The target is a bacterial ATP:cob(I)alamin adenosyltransferase.

Target sequence: MPNTVRRASISSELAQKIIEAADAAALATDKRFGISVVDESGHLKAFLRQDGAKLITLQVSQDKAYTAAASQLSTEQWSENLKKDEVIGNGAPTGIARLVALGGGLPIVIDGEVVGAIGVSGGHWTDDVKIAEAGLTVVS

Starting nanobody, numbered sequentially rather than by an antibody scheme: EVQLVESGGGLVQPGRSLTLSCAASGFIVSSNAMGWYRQAPGKQRELVAAIVGDLIDYADSVKGRFTISRDNAKNSIYLQMNSLRPEDTALYYCAAYERERRQSYWGQGTQVTVSS

Predicted starting complex, target first:
Amino acid sequence: MPNTVRRASISSELAQKIIEAADAAALATDKRFGISVVDESGHLKAFLRQDGAKLITLQVSQDKAYTAAASQLSTEQWSENLKKDEVIGNGAPTGIARLVALGGGLPIVIDGEVVGAIGVSGGHWTDDVKIAEAGLTVVS
Amino acid sequence: EVQLVESGGGLVQPGRSLTLSCAASGFIVSSNAMGWYRQAPGKQRELVAAIVGDLIDYADSVKGRFTISRDNAKNSIYLQMNSLRPEDTALYYCAAYERERRQSYWGQGTQVTVSS
Repeated sequence: MPNTVRRASISSELAQKIIEAADAAALATDKRFGISVVDESGHLKAFLRQDGAKLITLQVSQDKAYTAAASQLSTEQWSENLKKDEVIGNGAPTGIARLVALGGGLPIVIDGEVVGAIGVSGGHWTDDVKIAEAGLTVVS
Repeated sequence: EVQLVESGGGLVQPGRSLTLSCAASGFIVSSNAMGWYRQAPGKQRELVAAIVGDLIDYADSVKGRFTISRDNAKNSIYLQMNSLRPEDTALYYCAAYERERRQSYWGQGTQVTVSS
């Protein structure tokens, strides 16, 4: 076994393009959002708080992105998983730091590998998901 | 296999209209993020319009002139382009973010040329 592993990580250029696409989609709504992109290790890579986005969106968008990167699952999938498993649903939300089980966090997948994640906060979580998905259309 | 096939591009005069189509296979259009991008020579690819569920977004430069729509029966999206201008000349791409595969897909593009 090798003593080290290599992991792909999102570039700053792609992170900024994702932010721009998500920002454009968010501007088409009557709400304002925080939009975060983290790398494969959950560290903040790019961030935009739209003018008028509530202060809470800073932390929540980053925590959604972190949750998606760290778990390699969308935060919506976490929410669904917690609903289906009574034991995990009762324990995981209170026992895991920074866990956000509310939609709007999505992994960024390139060549089958999670290279980072996006997190969006500012509207209903279903709007947050739509904005995040609009951002991810730029990944090629 | 996911495929996006654009059609409807061509050469048109300024002020005229054109409709682009994008037929999708291998996933359901209504369940995923879809959009139109364009790339003019020497420029970066830019978003033109996006549709995600009931959310519709347009670039400022095309608002009021272009309309994105979705036909679930044909598993397709469209871009109605009215009042075309020379600066709309570009290669137009259909793109999708497919939720289940967590992957983006792009068509080959269809050329729109607006000139006298």

All structures and binding outcomes here are computed predictions, not laboratory measurements.

## Round 1: I56S

The starting design is the first incumbent. I56S replaces a CDR2 isoleucine that only grazes target A28. The variant is predicted to bind far more weakly and cannot be placed reliably on the target. So slight a contact does not explain the loss; isoleucine may instead support the shape of CDR2.

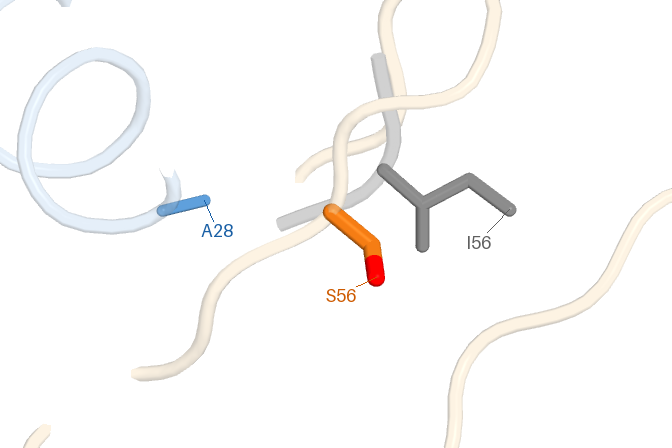
I56S beside target A28, with the old side chain gray, the new one orange and the target blue. Throughout, dashed lines are the polar contacts of just the one model drawn; the text follows the consensus of the predictions, so the two can differ.

## Round 2: R102Y

In CDR3, R102 hydrogen-bonds to the backbone of target Q72 and rests against V109. Tyrosine leaves predicted binding about the same, so the incumbent stays. It bonds to the backbone of target S74 and packs against L73, S74, P107 and V109, apparently trading one set of contacts for another of similar worth.

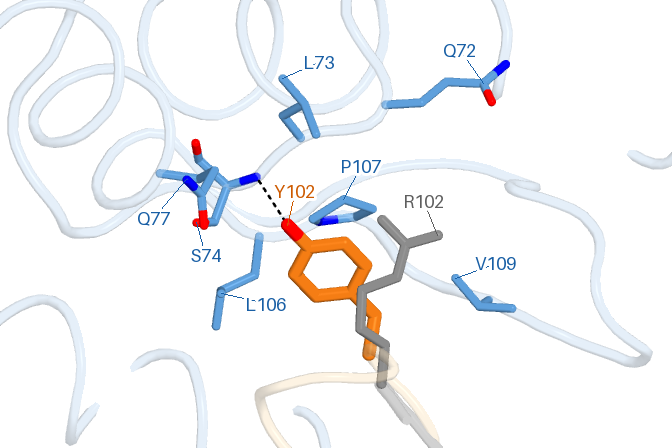
R102Y with target Q72, L73, S74, P107 and V109.

## Round 3: G53A and R99L

G53 in CDR2 has no lasting target contact, while R99 in CDR3 forms a salt bridge with target E133. Together, the substitutions are predicted to diminish binding sharply, leaving no dependable pose. Leucine cannot pair with glutamate's charge, which is a plausible cause, but alanine could also strain a loop that needs glycine's flexibility.

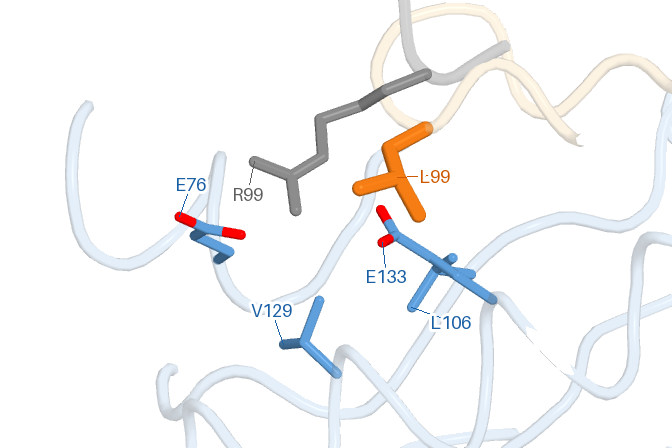
R99L overlaid on the incumbent's pose, near target L106, V129 and E133.

## Round 4: R99Q

This substitution changes only the arginine that pairs with target E133. The result is predicted to bind much more weakly, and its placement is uncertain. Glutamine can form hydrogen bonds but is shorter and neutral, suggesting that this site needs arginine's charge, reach or both.

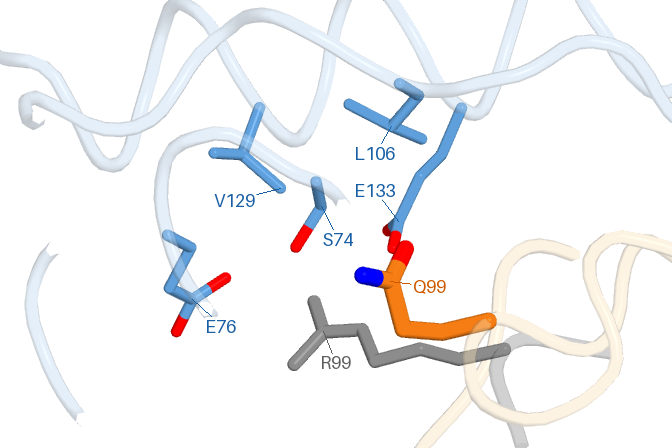
R99Q overlaid on the incumbent's pose, near target E76, V129 and E133.

## Round 5: S104V

S104 in CDR3 hydrogen-bonds to the target backbone at L136 and V139, and also lies against V139. Valine is predicted to diminish binding greatly, and no convincing complex emerges. It has no hydroxyl, so it probably leaves target backbone groups without a polar partner.

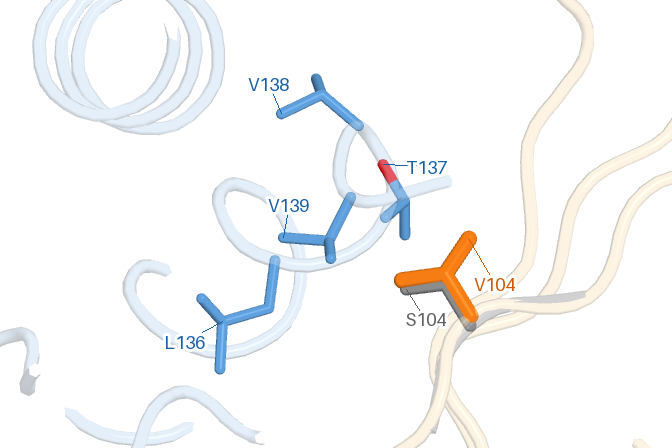
S104V overlaid on the incumbent's pose, beside target L136 through V139.

## Round 6: L55I

L55 in CDR2 leans on target K130. With isoleucine here, the nanobody is predicted to bind far more tightly and becomes the incumbent. I55 keeps the lysine contact and adds target T29. Moving the branch closer to the backbone seems to fit the same hydrophobic bulk more snugly between the two.

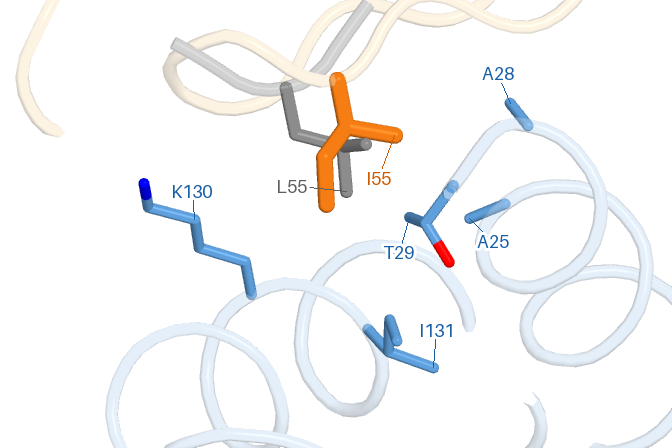
L55I among target A25, A28, T29, K130 and I131.

## Round 7: E100A

E100 in CDR3 makes no persistent contact with the target. Predicted binding is essentially unchanged with alanine, which is not carried forward. A100 also finds no partner, although binder W106 gains a hydrogen bond to the backbone of target V139. The glutamate's charge appears to matter little.

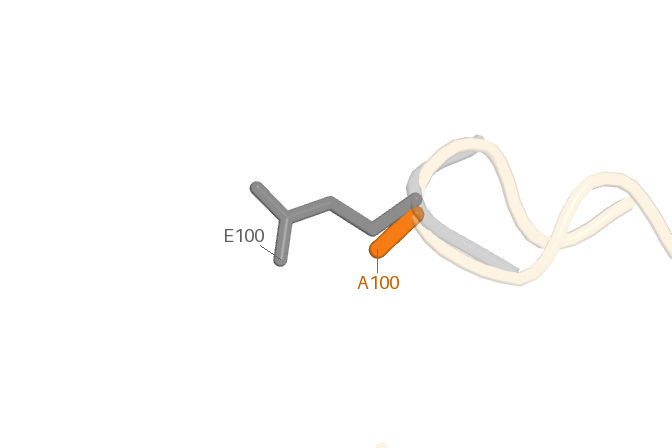
E100A, with no target residue close enough to draw.

## Round 8: S31D and S104T

S31 in CDR1 has no stable target contact. In the incumbent, S104 bonds to the backbones of target L136 and V139 and touches T137. The pair is predicted to boost binding, and both substitutions are kept.

D31 still has no steady partner. T104 retains the bond to target L136, loses the one to V139, and packs against T137 and V139. In the framework, Y37 gains packing against target T137, and W106 bonds to the backbone of target V139. Threonine resembles valine in shape but keeps a hydroxyl, which may explain the contrast with round 5. Neither substitution is tested alone, however, so neither can take the credit.

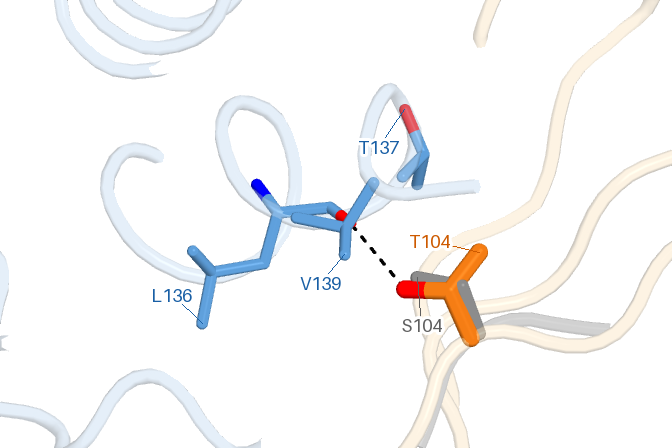
S104T beside target L136, T137 and V139.

## Round 9: D57G

D57 in CDR2 sits against A24 and A25 on a target helix. The glycine variant is predicted to bind more tightly and takes over as incumbent.

G57 only brushes target A24, A25 and A28. Framework Q44 now hydrogen-bonds to target E13, and framework L47 meets target A21, while binder V52 and Y97 lose contact with target A134 and L106, respectively. Removing a carboxylate from a nonpolar patch may spare the cost of stripping away its water and let the framework settle closer.

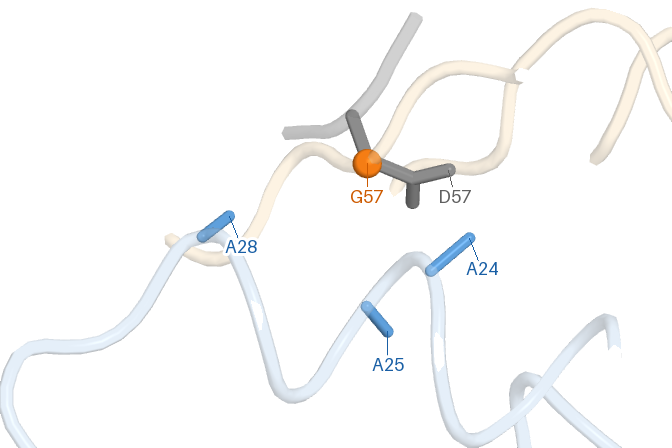
D57G facing target A24, A25 and A28.

## Round 10: A33T

A33 in CDR1 packs against target E133. Threonine is predicted to diminish binding severely, with no trustworthy pose. Its larger side chain may crowd the target helix at the very glutamate that pairs with binder R99.

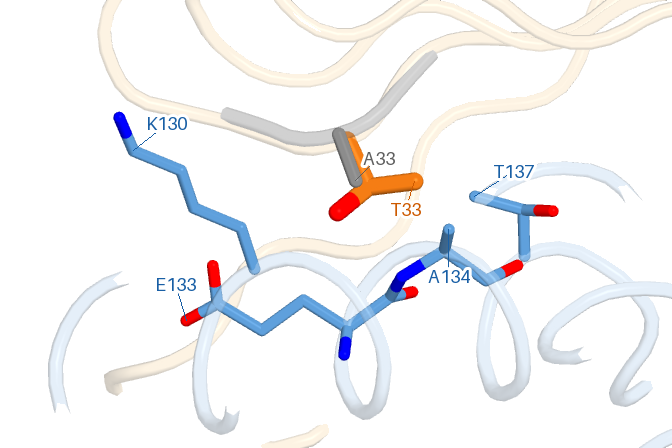
A33T overlaid on the incumbent's pose, near target K130, E133, A134 and T137.

## Round 11: A33N and G57M

Binder A33 touches target E133, while binder G57 skims target A24, A25 and A28. This double variant is predicted to bind far more weakly.

N33 hydrogen-bonds to target E133 and M57 reaches target A21 and A134, but the pose shifts. Binder Y37 loses its original bond to target T137 and its hold on V138, instead engaging the T137 backbone and S140. The backbone of binder R45 also bonds to target S140. Added bulk at either position may displace the nanobody, costing more than the new contacts return.

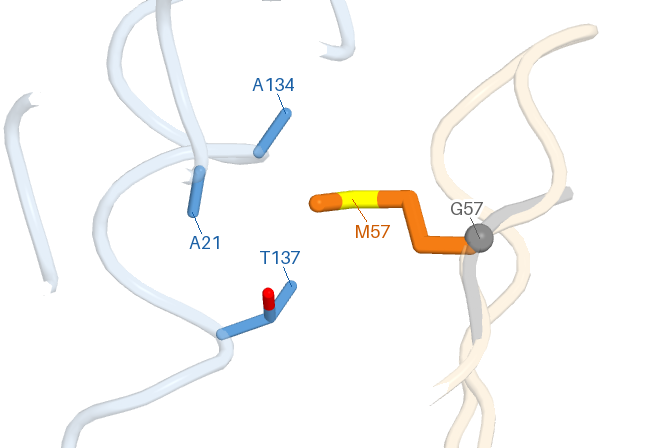
G57M near target A21, A134 and T137, with the incumbent overlaid on the new pose.

## Round 12: V52Q

V52 in CDR2 rests on target K130. Glutamine makes no appreciable difference to predicted binding, so valine stays. Q52 keeps that contact and hydrogen-bonds to target E133, while binder I55 picks up target I131. The cost of partly burying an amide may cancel these gains.

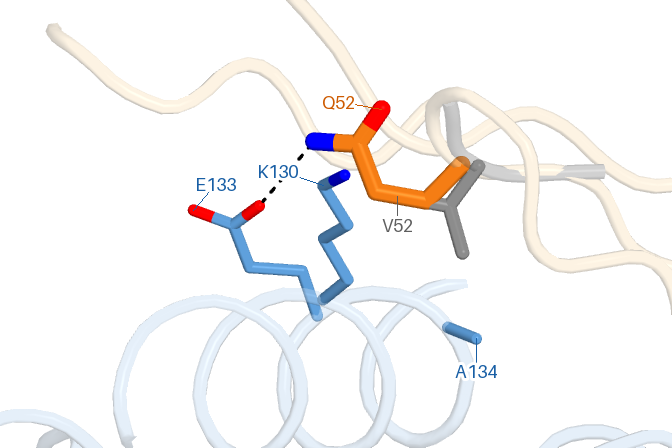
V52Q with target K130, E133 and A134.

## Round 13: M34L

M34 in CDR1 makes only glancing contact with target T137. The leucine variant is predicted to bind about as tightly and is not adopted. Its contact is equally faint, suggesting that either hydrophobic residue serves here.

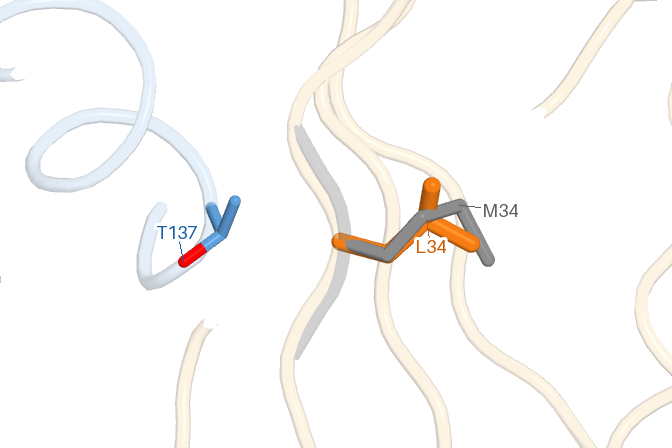
M34L near target T137.

## Round 14: A33R and Y58G

Binder A33 lies against target E133, and Y58 in CDR2 just reaches target A24. These substitutions are predicted to diminish binding drastically, and no reliable arrangement is found. Arginine may be too large despite its complementary charge, or losing the tyrosine may loosen CDR2; the effects cannot be separated.

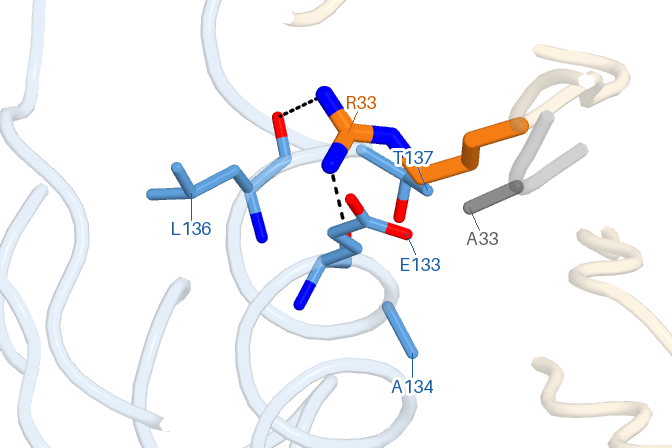
A33R with target E133, A134, L136 and T137.

## Round 15: A33Y and R99Q

Both binder positions contact target E133, A33 through packing and R99 through a salt bridge. The variant is predicted to bind much more weakly and has no credible pose. R99Q alone caused a large predicted loss in an earlier incumbent, so any additional harm from tyrosine is unclear.

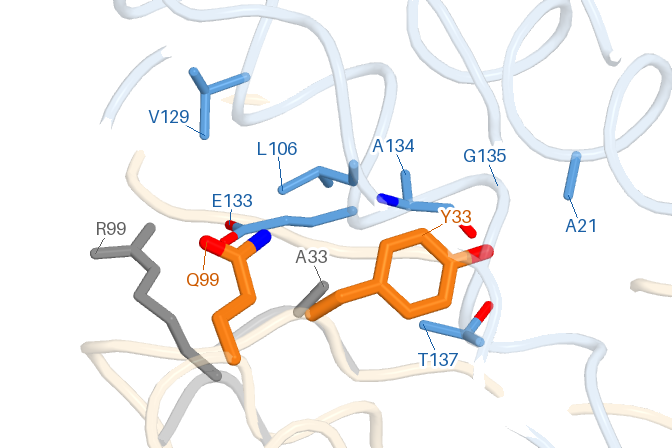
A33Y and R99Q overlaid on the incumbent's pose, near target V129, E133, A134 and T137.

## What the predictions favor

The best design is the incumbent from round 9. It carries S31D, L55I, D57G and S104T, has a confidently modelled interface, and is predicted to bind far more tightly than the start.

Final sequence: EVQLVESGGGLVQPGRSLTLSCAASGFIVSDNAMGWYRQAPGKQRELVAAIVGDIIGYADSVKGRFTISRDNAKNSIYLQMNSLRPEDTALYYCAAYERERRQTYWGQGTQVTVSS

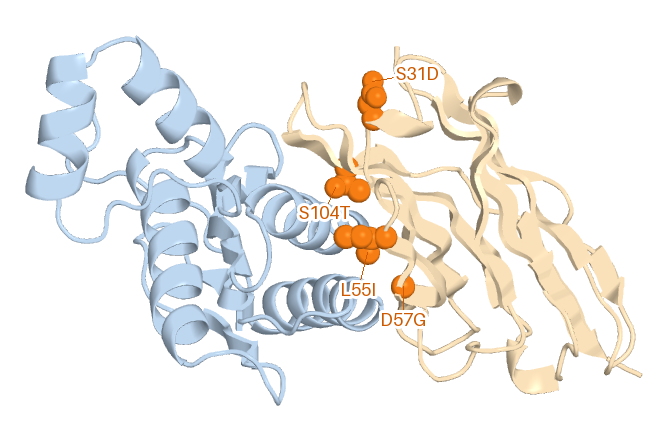
The final complex, with the target pale blue, the binder pale orange and the substituted side chains as orange spheres.

Along the target helix bearing K130 and E133, the predictions favor arginine at binder position 99 for the salt bridge and a small alanine at 33. Binder V52 and I55 pack against target K130, with isoleucine strongly preferred to leucine at 55 and also touching target A25 and T29. Facing the target's alanine-rich helix, glycine is preferred to aspartate at 57, accompanied by framework contacts from Q44 and L47.

The target's end, L136 through S140, is held by the binder's aromatic Y37, Y97 and W106, none of them varied here, and by a small hydroxyl-bearing residue at 104. Binder position 102 accepts arginine or tyrosine, each combining packing with a hydrogen bond to the target backbone.

The predictions argue against a neutral residue at binder position 99, extra bulk at 33, valine at 104 and serine in place of I56.